User: The target is a bacterial deoxyuridine 5'-triphosphate nucleotidohydrolase.

Target sequence: MEQKQVKLMDIALARSGDKGNGSNVGVIARSPEIYAFLDKELTAARVADHFSEIALGGVTRYDLPNLNAFNFLLEESLGGGGTETLITDAQGKVHGLALLHMEVNIDESLLSTIKHD

Starting binder sequence: PSPKEMHEEYSRVVKAQFLRRLDAIDARIAELERNGEDASAAEAELDAADNAFNDFLDEVKKMQKLLDQ

Predicted starting complex, target first:
Amino acid sequence: MEQKQVKLMDIALARSGDKGNGSNVGVIARSPEIYAFLDKELTAARVADHFSEIALGGVTRYDLPNLNAFNFLLEESLGGGGTETLITDAQGKVHGLALLHMEVNIDESLLSTIKHD
Amino acid sequence: PSPKEMHEEYSRVVKAQFLRRLDAIDARIAELERNGEDASAAEAELDAADNAFNDFLDEVKKMQKLLDQ
């Protein structure tokens, strides 16, 4: 079984929104098999590490298994400092795009579970 | 069917509706940009739809928590 490095966008969809005090990123796995993989690999800690270069104030993951989805709550940046004001209005889009660029190593066999329209 | 089962079915249907709408708006933006046309109105619609979808996910989370009590 061969491992392949992919970006999260190759195996999931992400949609972001603002929640006033921070942002949410919904992540929808492209198959139930991919959901099971991401359940193990796409942890709140790993997402927090990915965003550590952006200085975010913490990450909570909520599981939506009947939707093959997760909802990540990204808390406002530490003390409100270190984030440019021009970025805060688009914060949700930036977080979704940044998350989609995350790289993971996945068994190549799981990629075949994705339906190609 | 139980309240949990009804909520789960409702959630799957609504998720599919949101994703179809988001895909349609994305496709319209791509077409406008390919044609050199202004996509700003469609981009505003996408922002609103993204926020509505994330609100929906948050409501699903809250309802799952209540139904698990």
């Amino acid at each position: 079984m061969e491992q392949k490095q992919v970006k999260l966008m190759d195996i999931a969809l992400a949609r972001s929104g603002d929640k006033g005090n921070g942002s949410n990123v919904g992540v929808i796995a492209r198959s139930p098999e991919i959901y099971a993989f991401l359940d193990k690999e796409l942890t709140a800690a790993r997402v927090a590490d990915h965003f550590s270069e952006i200085a975010l104030g913490g990450v909570t993951r909520y599981d939506l298994p009947n939707l093959n989805a997760f909802n990540f709550l990204l808390e406002e940046s530490l003390g409100g400092g270190g984030t440019e004001t021009l970025i805060t209005d688009a914060q949700g889009k930036v977080h979704g795009l940044a998350l989609l660029h995350m790289e993971v190593n996945i068994d190549e066999s799981l990629l075949s579970t994705i339906k190609h329209d | 069917p139980s309240p949990k089962e009804m909520h789960e079915e409702y959630s799957r249907v609504v998720k599919a509706q949101f994703l179809r709408r988001l895909d349609a708006i994305d496709a319209r933006i791509a077409e406008l940009e390919r044609n050199g046309e202004d996509a700003s109105a469609a981009e505003a619609e996408l922002d609103a739809a993204d926020n509505a979808f994330n609100d929906f996910l948050d409501e699903v989370k809250k309802m799952q928590k209540l139904l698990d009590q």

Advisor: All structures and binding effects described here come from a prediction model, not from laboratory measurement.

User: What does F53Y, in the binder's second helix, do?

Advisor: The predicted effect of F53Y is strongly negative. F53 rests against the target's R15 and I28, and with tyrosine there the model cannot place the binder with confidence. The only addition is a hydroxyl, which may lack room or a hydrogen-bond partner. The starting design stays.

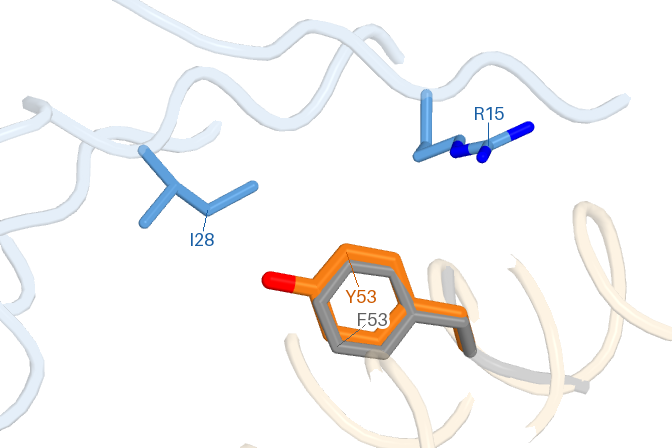
F53Y is laid onto the starting design's pose, with the old side chain gray, the new one orange and target residues R15 and I28 blue. Here and below, any dashes link polar atoms that lie close in one sampled model; the discussion ignores those that don't recur across predictions.

User: What about L22F, in the first helix?

Advisor: The L22F mutant is more likely to bind, by the model, and becomes the best design so far. Leucine and phenylalanine both touch the target's R15, so the partner is unchanged. A flat aromatic ring may suit arginine better, since it can stack against the positively charged guanidinium group.

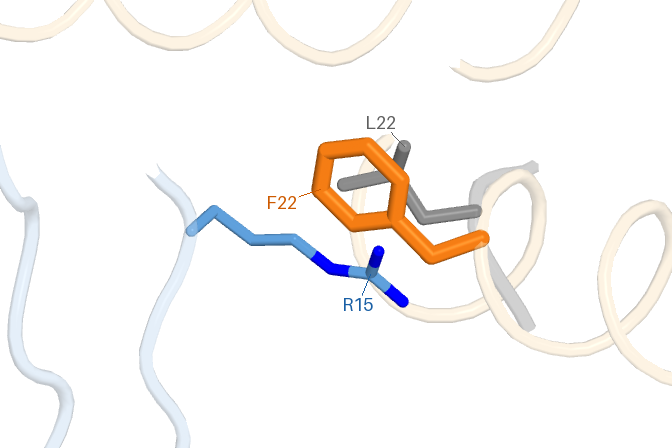
L22F is shown beside target residue R15.

User: With F22 in place, how does N54F in the second helix fare?

Advisor: N54F has a positive predicted effect and is carried forward. In the design it is made from, N54 touches only the target's N24, whereas F54 spreads across R15, S16, G17, N24, V25, G26 and N71. Glycines leave backbone exposed, and the ring plausibly fills the shallow space above them. The gain comes despite a lost hydrogen bond between binder Q64 and the backbone of target D63.

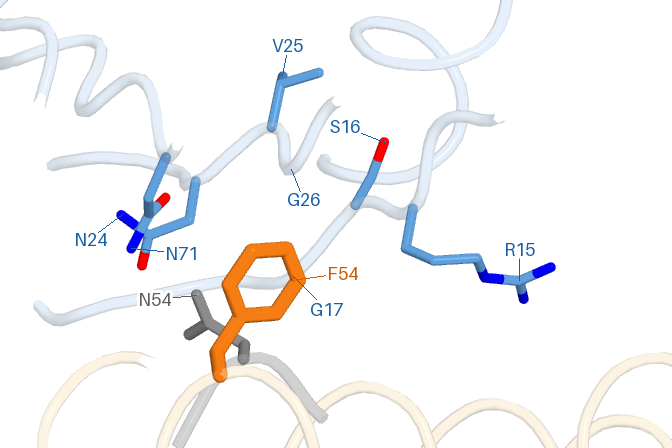
N54F is shown among target residues R15, S16, G17, N24, V25, G26 and N71.

User: What if that position takes a charge, with F54D?

Advisor: F54D makes the design far less likely to bind, by the model. Aspartate forms a salt bridge with the target's K19 and still touches G17 and N24, but gives up the rest of the ring's footprint. The charge pair apparently cannot replace that broad packing.

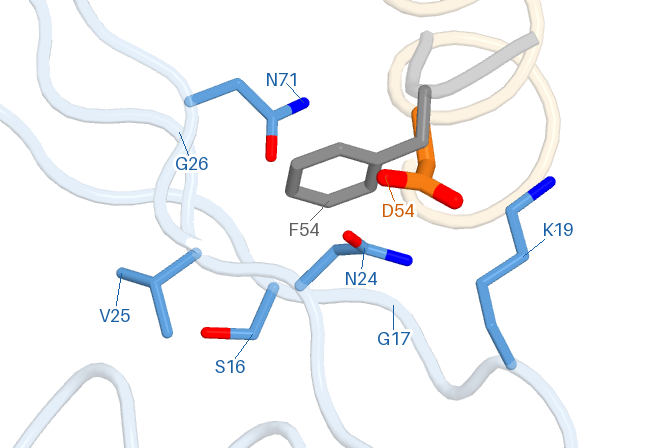
F54D appears with target residues including G17, K19 and N24.

User: How does a larger ring in the first helix do, with F22W?

Advisor: The predicted effect of F22W is neutral, so F22 stays. Tryptophan keeps the contact with target R15 and also reaches I28. Meanwhile binder F53 loses touch with target R15, and binder F54 with target G17, so the gains and losses may cancel.

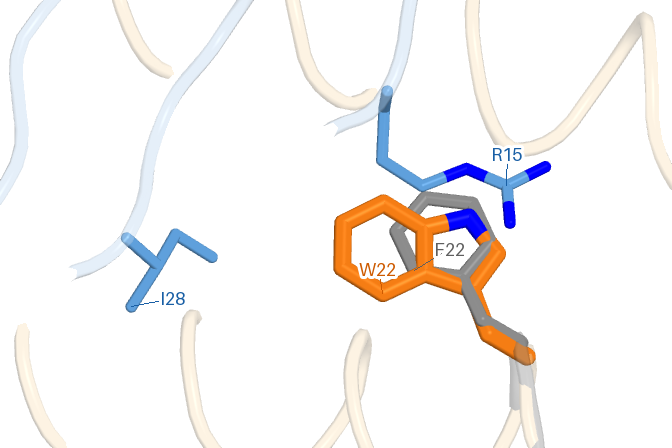
F22W is drawn with target residues R15 and I28.

User: And a flexible hydrophobic side chain, F22M?

Advisor: For F22M the predicted effect is strongly negative. Methionine still lies against target R15. Elsewhere, binder F56 loses target L67, while binder K61 gains contact with target L64 and a hydrogen bond to the D63 backbone. Since tryptophan is tolerated, position 22 seems to need an aromatic face more than hydrophobicity alone.

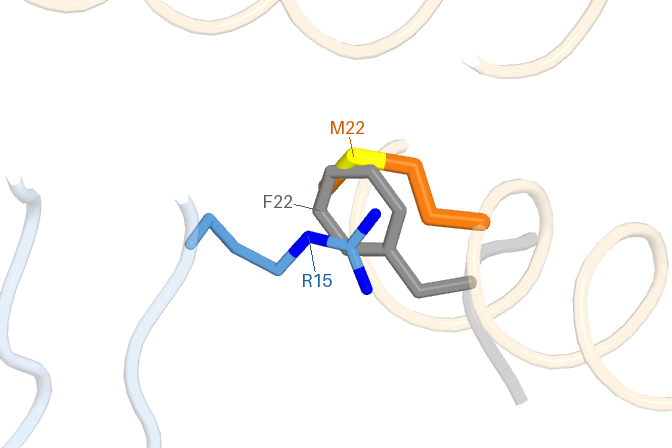
F22M is shown next to target residue R15.

User: What happens with L57F, in the second helix?

Advisor: L57F leaves the design about as likely to bind, by the model, and is not kept. Leucine already sits against the target's L64 and N71, and phenylalanine adds L67. The site appears to accept a larger hydrophobic group without rewarding it.

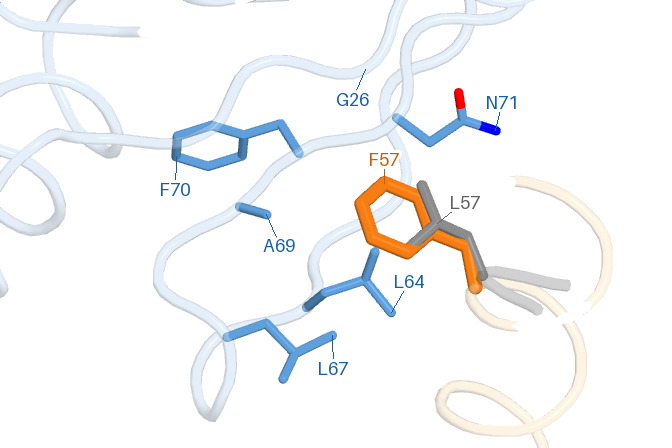
L57F appears among target residues including L64, L67 and N71.

User: D50E lengthens an acidic side chain in the same helix. What follows?

Advisor: The D50E mutant is much less likely to bind, by the model. D50 forms a salt bridge with target R15. Glutamate keeps it, presses against that arginine and adds a bridge to target K93, but binder F53 loses its own contact with R15. The longer side chain may disturb how the arginine sits among the binder's rings.

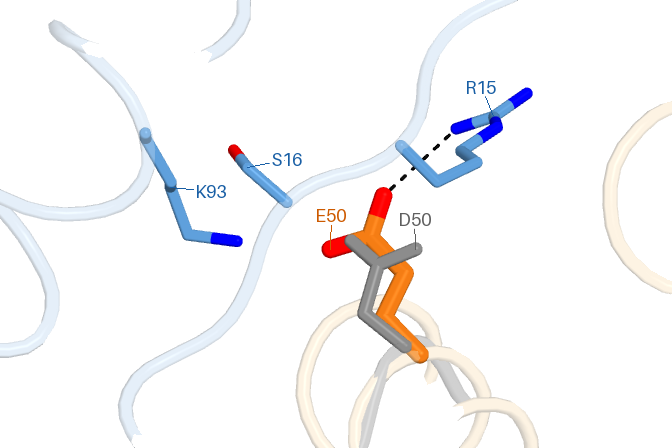
D50E is drawn with target residues R15, S16 and K93.

User: What does adding a hydroxyl through F54Y do?

Advisor: F54Y has a large negative predicted effect. F54 covers the target patch around S16, N24 and G26, but the mutant yields no reliable bound arrangement, so there are no new contacts to compare. One possibility is that the ring fits too closely to leave space for a polar tip.

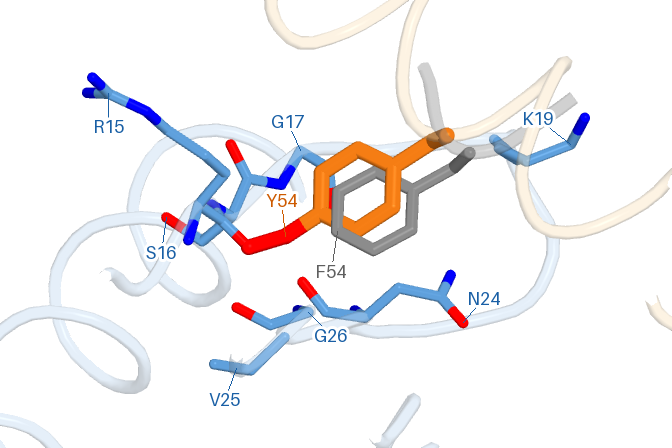
F54Y is shown with target residues including R15, S16, N24 and G26.

User: How about a neutral polar residue in the first helix, F22Q?

Advisor: With F22Q, the binder is far less likely to bind, by the model. Glutamine still touches target R15, and new polar links join binder D23 to target R15 and binder N51 to the backbone of target D18. However, binder F56 and L57 lose target L67 and N71, respectively. This fits the idea that a ring at position 22 helps seat the wider interface.

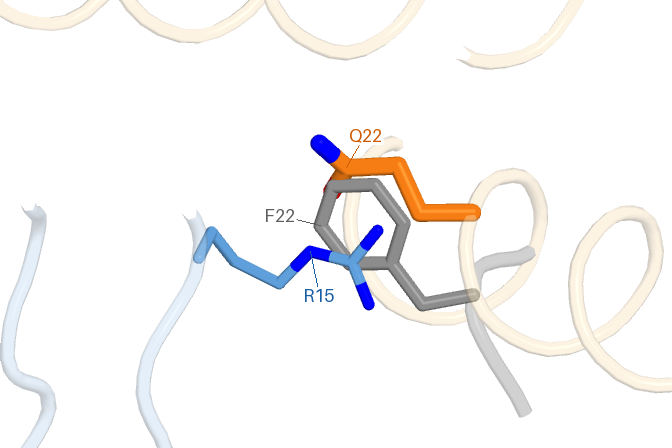
F22Q appears beside target residue R15.

User: What about the small, branched side chain of F54T?

Advisor: The predicted effect of F54T is negative. Of the target patch that phenylalanine covers, threonine reaches only S16 and N24. Binder S11, N51 and D58 gain hydrogen bonds to the target, while binder D47 loses its salt bridge to target K93. Scattered polar gains seem a poor exchange for the ring.

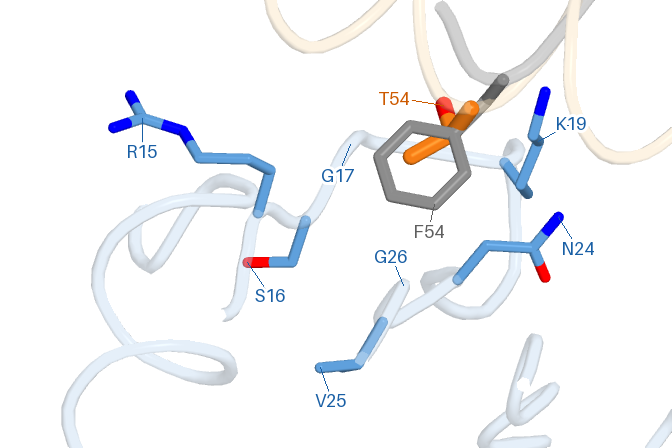
F54T is drawn among target residues including S16, G17, N24 and G26.

User: How does R12Y, in the first helix, turn out?

Advisor: By the model, the R12Y mutant is less likely to bind. Arginine only grazes the target's N66 and L67, whereas tyrosine settles against L67. Binder S11 also gains a hydrogen bond to target N66, and binder K61 gains contacts with target D63 and L64. These additions do not explain the decline, and R12 stays.

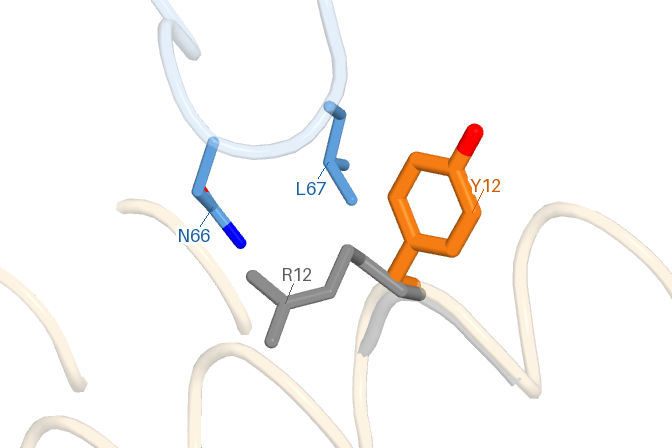
R12Y is shown with target residues N66 and L67.

User: What if D47N removes a charge from the second helix?

Advisor: Predicted binding is essentially unchanged by D47N, and the mutation is not adopted. The salt bridge from D47 to target K93 gives way to a glancing contact. That bridge probably contributes little, as is common for charge pairs exposed to water.

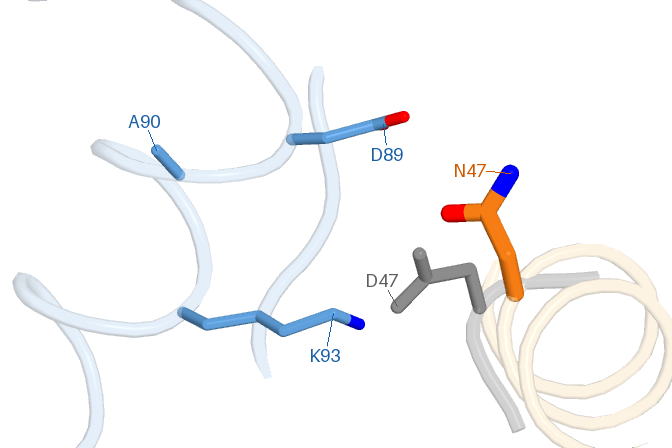
D47N appears with target residues D89, A90 and K93.

User: And F54E, with a longer acid than aspartate?

Advisor: F54E is negative in its predicted effect. Glutamate retains only N24 from the target patch under the ring, although binder Q64 regains its hydrogen bond to the backbone of target D63. Extra length does not appear to substitute for a broad nonpolar face.

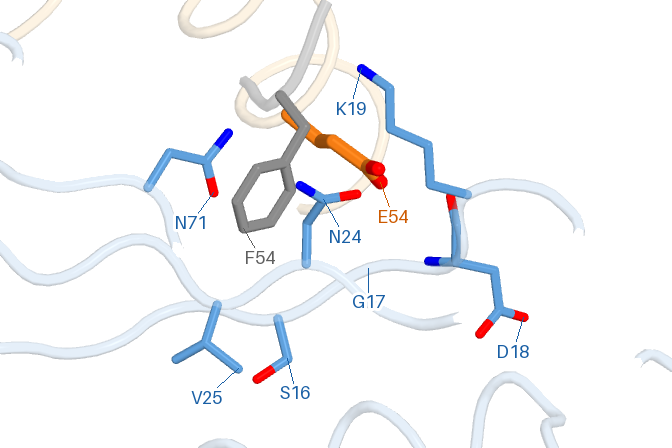
F54E is drawn with target residues including S16, K19, N24 and N71.

User: Farther along the second helix, what does K61I do?

Advisor: K61I makes the design more likely to bind, by the model, and joins F22 and F54 in the best design so far. Lysine touches target Y62, while isoleucine contacts both Y62 and L64, a hydrophobic surface that plausibly prefers an uncharged, branched partner. Binder Q64 also gains the hydrogen bond to the target's D63 backbone. In exchange, binder F53 loses target I28, and binder F54 loses target G17 and V25.

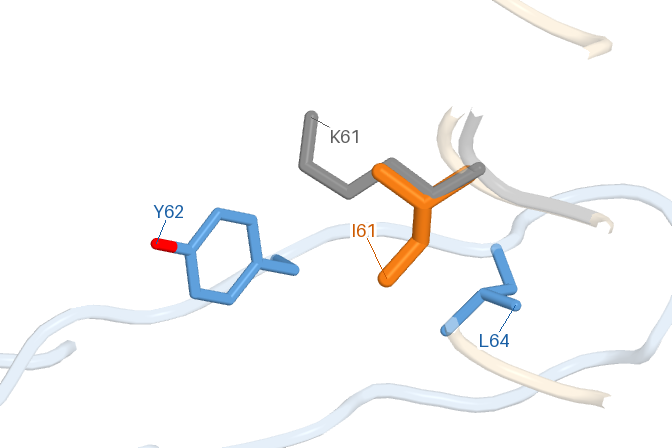
K61I is shown beside target residues Y62 and L64.

User: On that design, what is the result of E8W in the first helix?

Advisor: E8W has a negative predicted effect. E8 lies against target N66 and makes a hydrogen bond to it through the binder's backbone. Tryptophan keeps the contact but loses the bond, perhaps because its bulk shifts how this end of the helix meets the target.

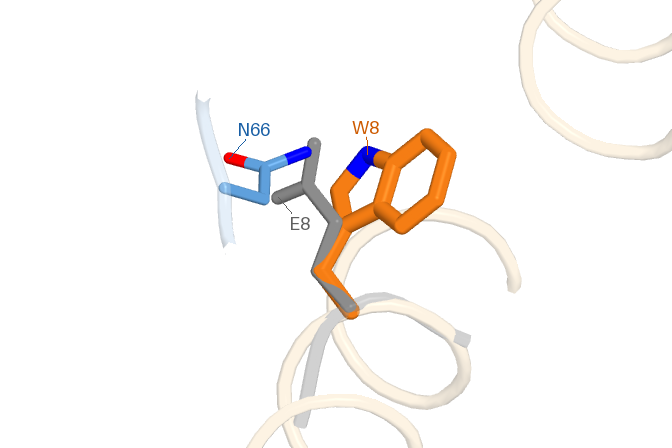
E8W appears next to target residue N66.

User: How does F54D behave now that I61 is present?

Advisor: This F54D mutant is less likely to bind than the best design so far, by the model. Aspartate again touches target G17 and N24 and pairs with K19, giving up R15, S16, G26 and N71. Binder S11, F53 and D55 gain contacts, but binder L57 loses target L64. The predictions favor phenylalanine in both backgrounds.

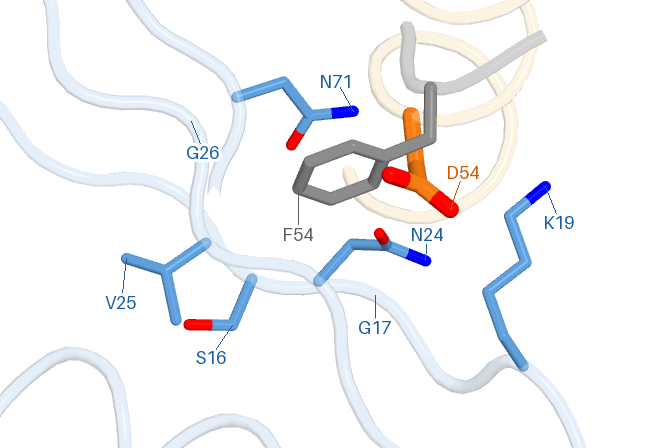
F54D is drawn among target residues including G17, K19, N24 and N71.

User: What about shortening a second-helix side chain with L57A?

Advisor: The predicted effect of L57A is strongly negative. Leucine spans target L64 and N71, while alanine reaches only L64. Binder F53 shifts from target R15 to I28 and binder F54 regains target G17 and V25, but binder Q64 loses its hydrogen bond. Given that phenylalanine is tolerated at position 57, alanine probably leaves a gap that needs filling.

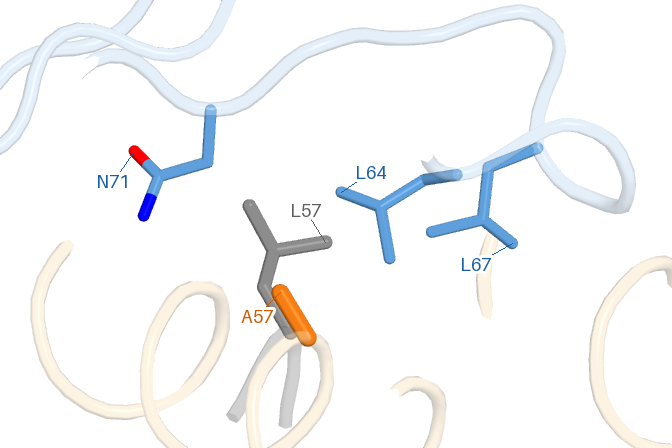
L57A is shown with target residues L64, L67 and N71.

User: And F22E, which puts an acid beside the target's R15?

Advisor: F22E leaves the binder much less likely to bind, by the model. Glutamate stays against target R15 and forms a salt bridge with it. Binder F54 regains target G17 and V25, while binder L57 loses target N71. The binder's D26 and D50 already pair with that arginine, so another acid may offer much less than the ring it replaces.

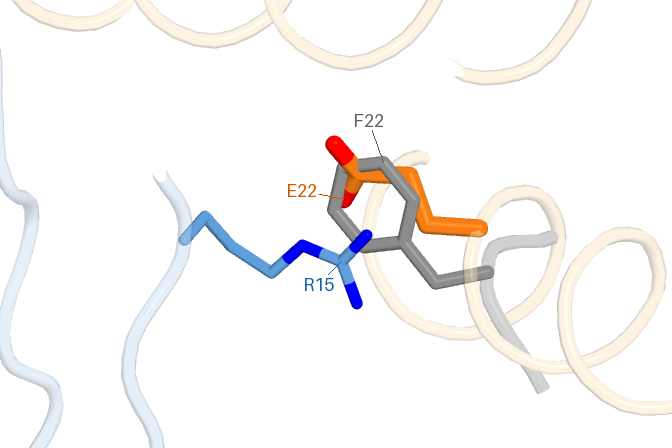
F22E appears beside target residue R15.

User: Which design comes out best overall?

Advisor: It is the one carrying L22F, N54F and K61I. By the model, it is far more likely to bind than the starting design, and its interface is predicted with confidence.

Final binder sequence: PSPKEMHEEYSRVVKAQFLRRFDAIDARIAELERNGEDASAAEAELDAADNAFFDFLDEVIKMQKLLDQ

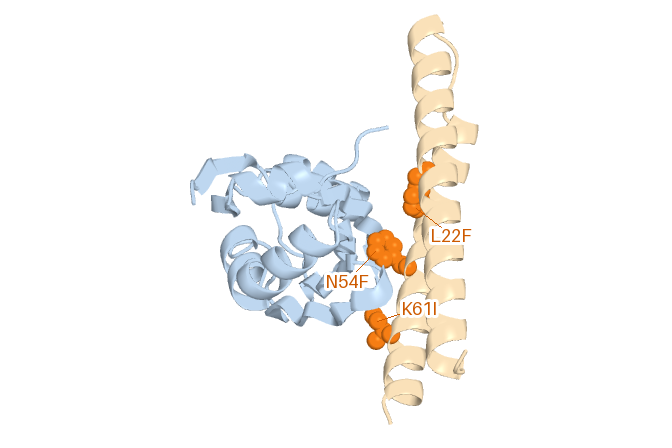
The whole complex is shown with the target pale blue, the binder pale orange and the side chains changed by L22F, N54F and K61I as orange spheres.

User: What does this target want from a binder?

Advisor: The predictions favor surrounding the target's R15 with both rings and acids. On the binder, that means phenylalanine or tryptophan at position 22, phenylalanine at 53, and salt bridges from D26 and D50. At 54, phenylalanine is the best residue tried for the target patch around S16, N24 and G26.

The target's Y62, L64 and L67 offer a neighboring hydrophobic surface. There the model favors leucine or phenylalanine at binder position 57 and isoleucine over lysine at 61, with F56 and V60 also making contact. Near target N66, it prefers the binder's E8 and R12 to the aromatic replacements tried, while the charge at binder position 47 appears dispensable.

The predictions argue against tyrosine at binder positions 53 and 54, methionine or polar residues at 22, small or acidic residues at 54, a longer acid at 50 and alanine at 57. Across these mutants, extra salt bridges and hydrogen bonds do not make up for the predicted cost of losing a well-placed ring.